The target is a WGR domain-containing protein from Iodobacter: MAKKLSEEHQQLLDQLQSARCIEWHSIDPSRNRFRFYIIECLPADLFGMLELTIRNGRIGHVSANKPRCLVVVESVQEQVTAMRKECARRLKHGYMPVIVHQ

The starting binder is a nanobody: QVQLQESGGGLVQAGGSLRLSCAASGGKKIPLYMAWFRQAPGKAREFAAGINYDGYITDYEDSVKGRFTISRDNAKNTMYLQMNSLKPEDTAVYYCAAAVLVTSYGARRESDYDYWGKGTQVTVSS

Predicted structure:
């Protein structure tokens, strides 16, 4: 199946399983690609809803970027599942984790 | 569970060059950051150079900047330190270190690293 994660990608996902915030970089100088992608699991809001936020852009630019909502869920388990799914997507799109907070 | 093995140390005259290697093996974990530390006789072990997994983020202690070049070949699971213009003050045991996860840029403290090699001696004669 062309969509299966590589052994390396599966190992990285396992290493990241407790992460609450990850900064990702995608670097390809031949294509002038220098991108960052930050994903964070926010704690539950006043109503018990759990948000997964993202912020992305070009590395080295000084412009301000605001976090935006990727998904809102009703449980920690759903938030962890959404986080793992998004980490898998970042790996498949050529991103590597560079800073990880638990 | 990650094992690190340094090689390439030796005796060299001031002004000379050496290339150190650090081979990683034995574990499934992928170190997202690796570094060289060094310990001169009677001194604390100090950070010398560090590199992230893709190799585009590098960090050098001021005393080696411009003379040392860190690089990484992930296909061989090996990190290198090219040391040029060596000085007697560079005499030390050089240690390879690896961190599975990194929480900040500029991981320069020993506590930032999970795995350590046994070290390789570099001696620079005047």
């Amino acid at each position: 199946m062309a969509k299966k994660l590589s052994e390396e990608h599966q190992q990285l996902l396992d290493q990241l399983q407790s992460a609450r915030c990850i900064e990702w970089h995608s670097i390809d100088p031949s294509r002038n690609r220098f991108r960052f992608y930050i994903i964070e699991c926010l704690p539950a809001d006043l109503f018990g809803m759990l948000e997964l936020t993202i912020r992305n852009g070009r590395i080295g630019h000084v412009s301000a970027n605001k976090p935006r909502c990727l998904v809102v869920v009703e449980s920690v388990q759903e938030q962890v599942t959404a986080m793992r799914k998004e980490c898998a997507r970042r790996l498949k799109h050529g991103y590597m984790p560079v800073i990880v907070h638990q | 569970q990650v094992q690190l093995q340094e090689s390439g140390g030796g005796l060299v005259q001031a002004g000379g060059s050496l290339r150190l290697s650090c081979a990683a093996s034995g574990g499934k974990k992928i170190p997202l950051y690796m570094a060289w530390f060094r310990q001169a006789p009677g001194k604390a072990r100090e950070f010398a150079a560090g590199i992230n997994y893709d190799g585009y983020i590098t960090d050098y202690e001021d005393s080696v900047k411009g003379r040392f070049t860190i690089s990484r070949d992930n296909a061989k699971n090996t990190m290198y330190l090219q040391m040029n213009s060596l000085k007697p003050e560079d005499t030390a045991v050089y240690y390879c270190a690896a961190a599975v996860l990194v929480t900040s840029y500029g991981a320069r403290r020993e506590s930032d690293y999970d795995y350590w090699g046994k070290g390789t001696q570099v001696t620079v004669s005047s």

Residues are numbered sequentially along each chain, without an antibody numbering scheme. The site spans a target helix (E8, Q11, L12, Q15, L16), strand residues E23, H25, I27 and M96 to H101, and the terminal Q102. The binder meets it with CDR1 (I30, L32), CDR2 (Y53, Y56) and CDR3 (V100 to T103, Y105).

All structures and effects here come from computer prediction, not measurement. Each candidate is made from, and compared with, the incumbent, the best design so far.

## Y53Q and S104N

Are Y53Q and S104N likely to make the binder stickier? No, likely far less sticky.

In CDR2, Y53 hydrogen-bonds to target E8 and packs against E8 and M96, while CDR3's S104 only grazes target I99. The candidate has no reliable pose. Losing the aromatic ring may be the cause, but the two mutations cannot be separated.

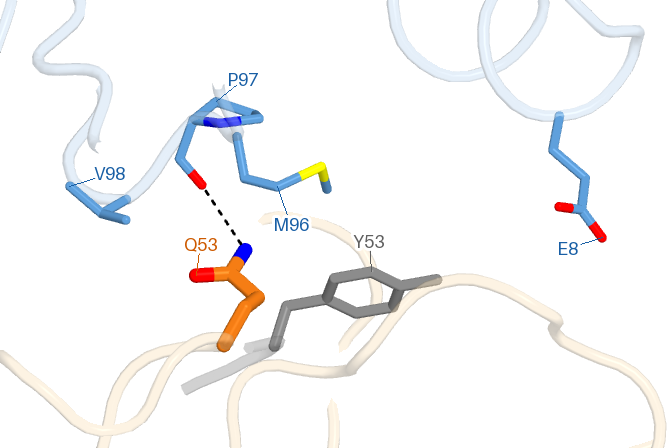
Y53Q beside target E8, M96, P97 and V98, with the old side chain gray, the new one orange and target residues blue. Dashes in these pictures mark polar contacts in a single prediction; only those that persist from model to model count as bonds in the text.

## Y53I and V102F

If Y53I and V102F were made, would predicted binding suffer? Yes, badly.

I53 still reaches target M96 but loses E8, having no hydroxyl to offer. In CDR3, F102 keeps valine's contact with target I99 and its backbone pairing with target V100. Binder K28 gains a backbone hydrogen bond to target Q11, but L32 leaves target P97 and Y105 stops packing on target H25. Either mutation could be responsible.

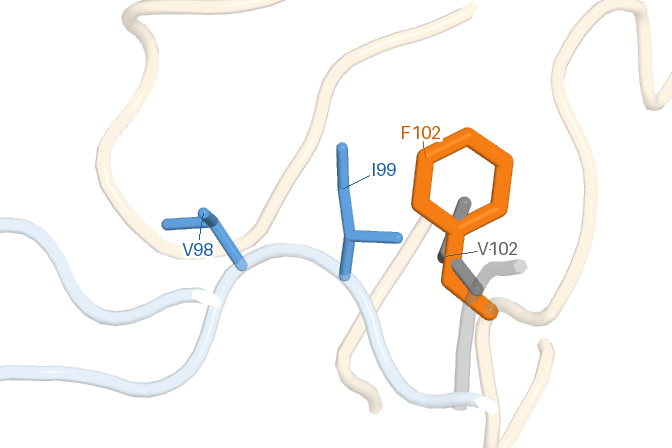
V102F beside target V98 and I99.

## N52K

How would you describe the impact of N52K on binding? Strongly negative, most likely.

N52, in CDR2, just brushes target V98, yet with lysine no dependable pose emerges. A long, charged side chain may fit poorly beside this hydrophobic strand.

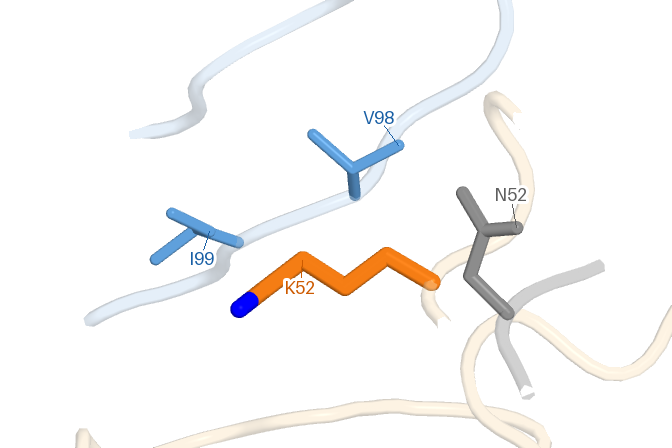
N52K beside target V98 and I99.

## Y53Q and T103S

Is the Y53Q and T103S candidate predicted to bind worse than the incumbent? Yes, far worse.

Again the ring against target E8 and M96 is gone. CDR3's T103, which packs on target H101 and forms a backbone hydrogen bond with it, loses a methyl group. The pose is uncertain, and the recurring Y53Q is the natural suspect.

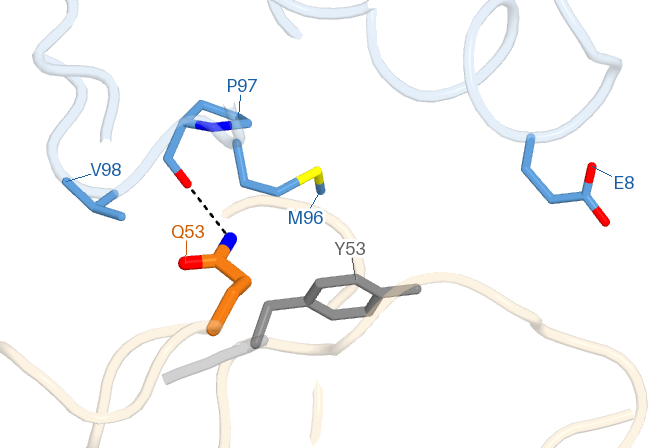
Y53Q beside target E8, M96, P97 and V98.

## L32Y

Is L32Y likely to make the binder stickier? No, likely much less sticky.

CDR1's L32 rests on target P97, a compact nonpolar pairing. With tyrosine, the binder cannot be placed reliably, perhaps because the larger, polar-tipped ring does not fit.

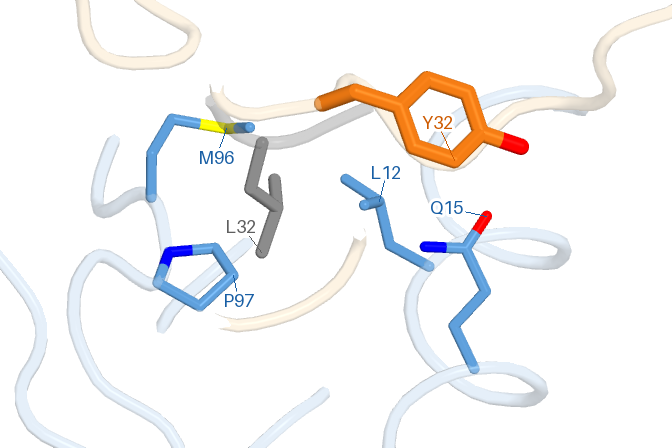
L32Y laid onto the incumbent's pose, beside target L12, Q15, M96 and P97.

## I30K and Y53Q

Would binding be expected to suffer with I30K and Y53Q? Yes, severely.

CDR1's I30 packs against target E8, Q11 and L12, with a backbone hydrogen bond to Q15. Lysine puts a charge on this helix patch just as Y53's ring is removed. No trustworthy pose results, though Y53Q alone might account for that.

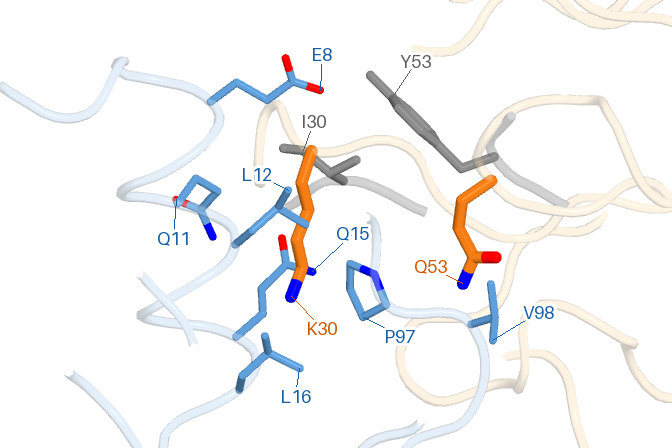
I30K and Y53Q laid onto the incumbent's pose, beside target E8, Q11, L12, Q15, L16, P97 and V98.

## T103N and Y105M

What impact do T103N and Y105M have on binding? Negligible, most likely.

N103 trades threonine's hold on target H101 for glancing contacts with target I99, V100 and H101. M105 loses tyrosine's hydrogen bonds to target E23 and H25 but still packs on H25 and I99. Those bonds appear dispensable here. The incumbent stays.

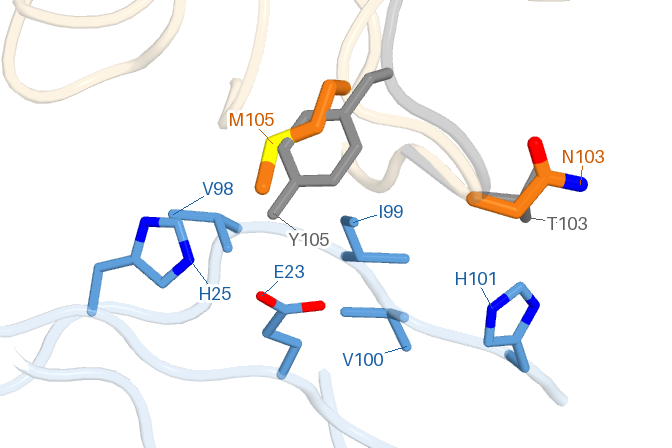
Y105M and T103N beside target E23, H25, V98, I99, V100 and H101.

## K28T and A107P

Is the K28T and A107P candidate predicted to bind worse? No, better, and it becomes the incumbent.

CDR1's K28 skims target Q11 and Q15, whereas T28 makes no lasting contact. Neither alanine nor proline at CDR3 position 107 holds the target. Binder V100 gains a backbone hydrogen bond to target Q15. Proline may stiffen the loop, but neither mutation can be credited alone.

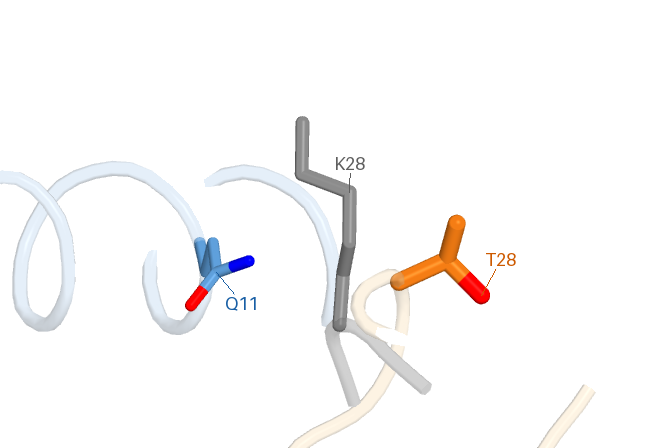
K28T beside target Q11.

## P31F

Is P31F likely to make the binder stickier? Yes, likely stickier, so it is carried forward.

Neither residue at this CDR1 position steadily touches the target. Binder T28 gains a hydrogen bond to target Q11, while binder V100 loses its new bond to Q15. Replacing proline may let CDR1 settle differently, though the contacts do not clearly explain the gain.

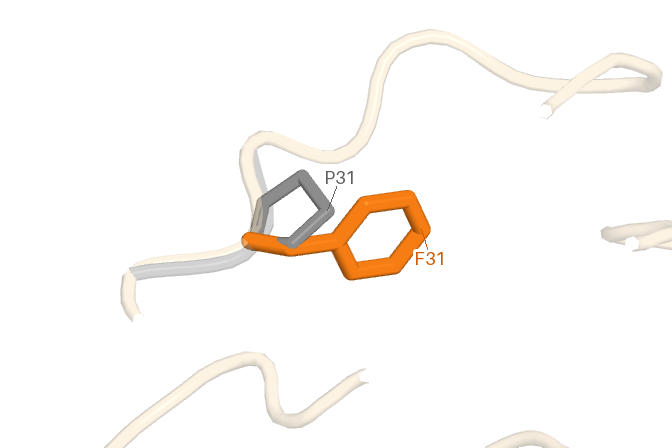
P31F, with no target residue close enough to be drawn.

## Y105H

If Y105H were made, would predicted binding suffer? No, it would hold steady, and the incumbent stays.

Histidine keeps the hydrogen bond to target E23 and the packing on I99, but gives up H25 and the packing on E23. Binder T103 picks up packing on target H101. A smaller polar ring seems sufficient.

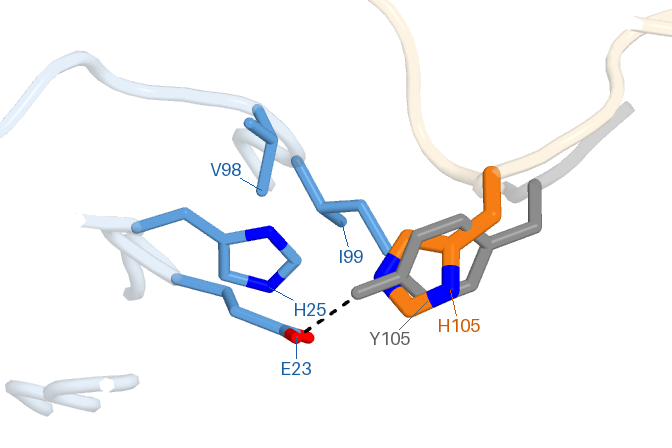
Y105H beside target E23, H25, V98 and I99.

## L32P

How would you describe the impact of L32P on binding? Very negative, most likely.

Leucine's contact with target P97 gives way to an unresolved pose. Proline is shorter and constrains the backbone, so being nonpolar is apparently not enough.

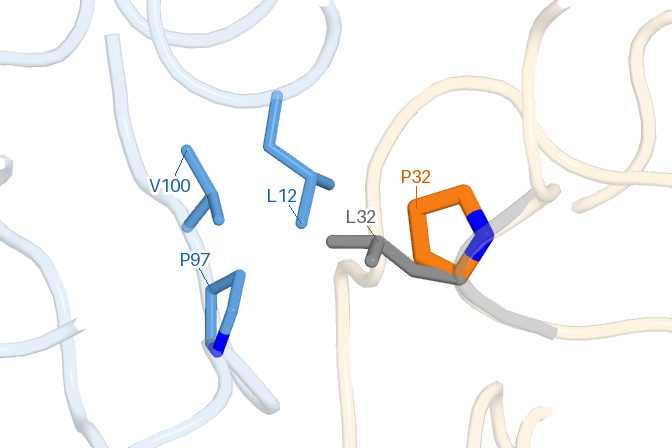
L32P laid onto the incumbent's pose, beside target L12, P97 and V100.

## K29T and G106F

Is the K29T and G106F candidate expected to bind worse? No, better, and both mutations are kept.

In CDR1, T29 grazes target Q11 and Q15 just as lysine does. CDR3 position 106 makes no steady target contact either way. Binder T103 gains packing on target H101, while Y105 loses its hydrogen bond to target H25. These small shifts leave the improvement unexplained.

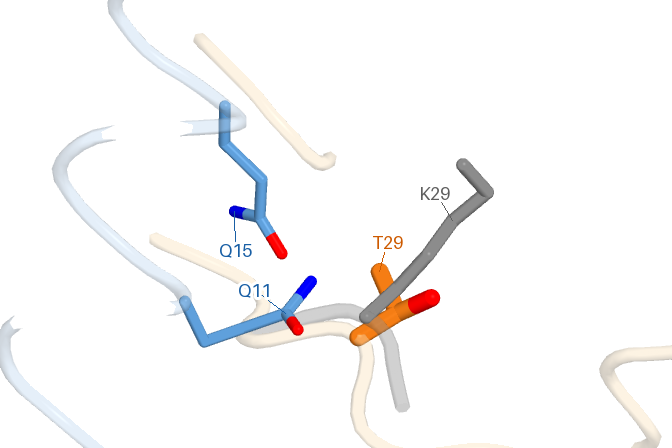
K29T beside target Q11 and Q15.

## Y56S

Is Y56S likely to make the binder stickier? No, likely unchanged, so it is not kept.

CDR2's Y56 packs on target I27, which serine scarcely reaches. That contact appears to contribute little.

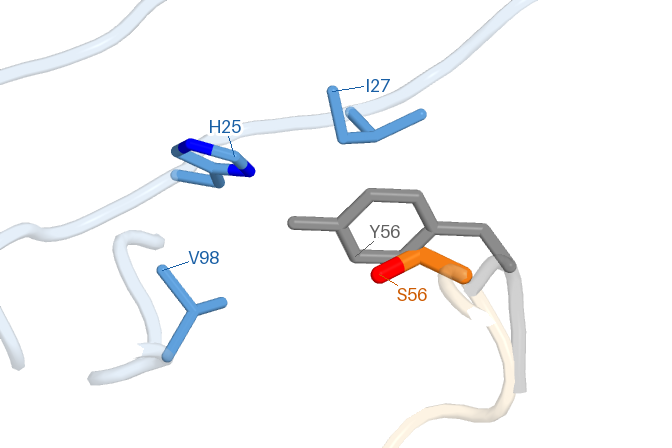
Y56S beside target H25, I27 and V98.

## T28Y and L101M

Would predicted binding suffer with T28Y and L101M? No, it would stay about level, leaving the incumbent in place.

Y28 exchanges threonine's hydrogen bond to target Q11 for light contact with Q11 and Q15. In CDR3, M101 packs on target V100 and Q102 as leucine does, consistent with their similar size and nonpolar character. Binder V100 stops packing on target Q15.

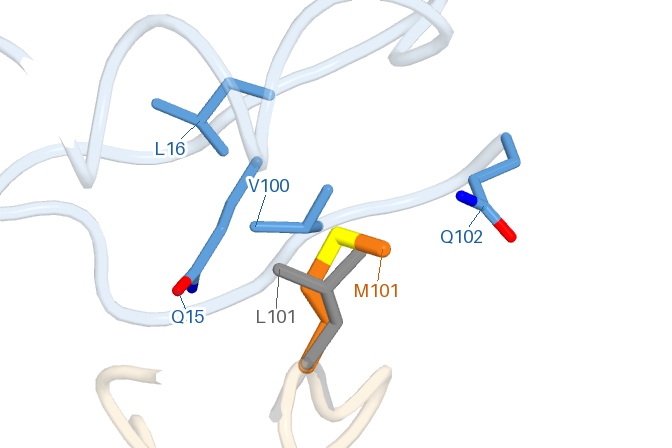
L101M beside target Q15, L16, V100 and Q102.

## Y56Q and Y105F

What impact do Y56Q and Y105F have on binding? Negative, most likely.

Q56 still packs on target I27. F105 keeps its packing on target E23, H25 and I99 and adds V98, but cannot hydrogen-bond to E23. Binder V100 also loses target Q15. Since the earlier methionine candidate holds level without the E23 bond, that loss is an incomplete explanation, and neither mutation is isolated.

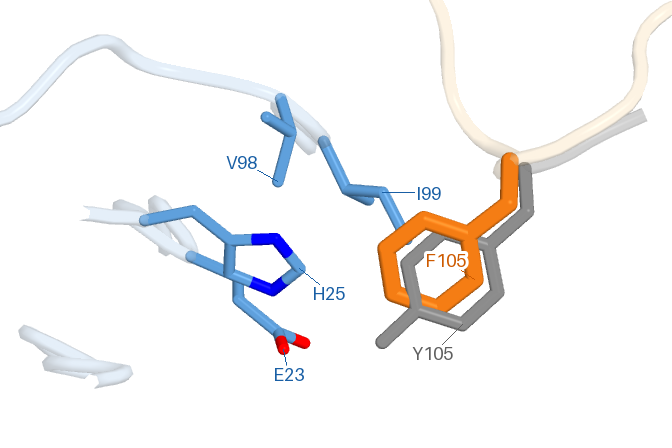
Y105F beside target E23, H25, V98 and I99.

## L32E

Is the L32E candidate predicted to bind worse than the incumbent? Yes, much worse.

The binder adopts a different pose, with E32 against target V98 instead of P97. A carboxylate is probably ill suited to leucine's nonpolar seat.

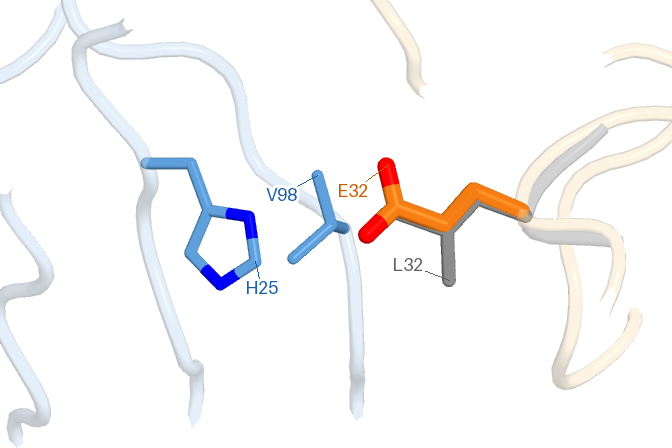
L32E beside target H25 and V98, with the incumbent laid onto the candidate's pose.

## L32Y and L101Q

Are L32Y and L101Q likely to make the binder stickier? No, likely far less sticky.

The pose changes. Y32 leaves target P97 to hydrogen-bond with H25 and pack on H25 and V98. Q101 loses target V100 and Q102 and only brushes target P29. L32Y is damaging by itself earlier, so the cost of L101Q is unknown.

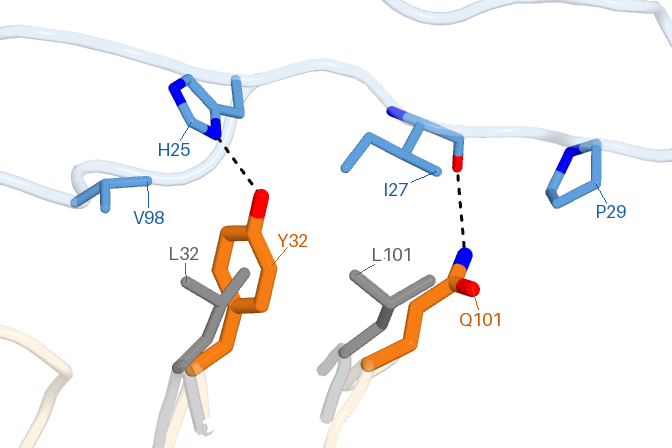
L32Y and L101Q beside target H25, I27, P29 and V98, with the incumbent laid onto the candidate's pose.

## What the predictions favor

The overall best design carries K28T, K29T, P31F, G106F and A107P. It is predicted to bind far better than the starting nanobody, with a confidently modelled interface.

Its sequence is: QVQLQESGGGLVQAGGSLRLSCAASGGTTIFLYMAWFRQAPGKAREFAAGINYDGYITDYEDSVKGRFTISRDNAKNTMYLQMNSLKPEDTAVYYCAAAVLVTSYFPRRESDYDYWGKGTQVTVSS

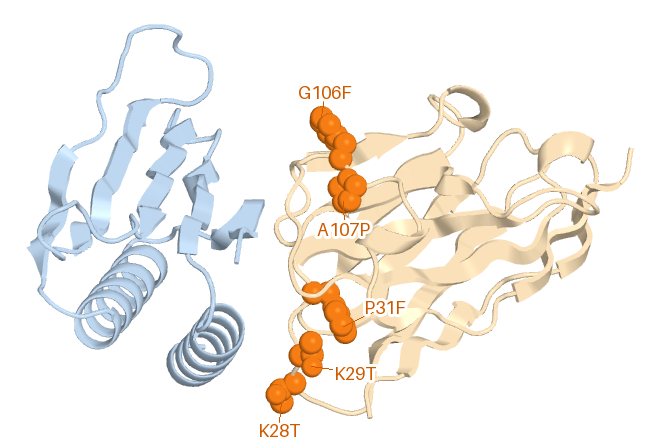
The whole final complex, with the target pale blue, the binder pale orange and the side chains that differ from the start as orange spheres.

The predictions favor keeping the central contacts and varying the loop residues around them. The clearest requirement is binder L32 on target P97, where tyrosine, proline and glutamate all do much worse. Binder Y53 offers a ring and hydroxyl to target E8 and M96, and every candidate lacking it fares badly, although always with a second mutation. Branched, nonpolar I30 fits the target helix, and T28 adds a hydrogen bond to target Q11.

In CDR3, the favored arrangement has binder V100 on target Q15, leucine or methionine at 101 against target V100 and Q102, V102 pairing with the target's backbone, and T103 on target H101. Position 105, over target E23, H25 and I99, accepts tyrosine or histidine, and methionine alongside T103N. Position 56 can shrink to serine.

The modelled gains come from positions 28, 29, 31, 106 and 107, which make little direct contact, so loop shape may matter. Avoid replacing L32, removing Y53's ring or putting lysine at position 52.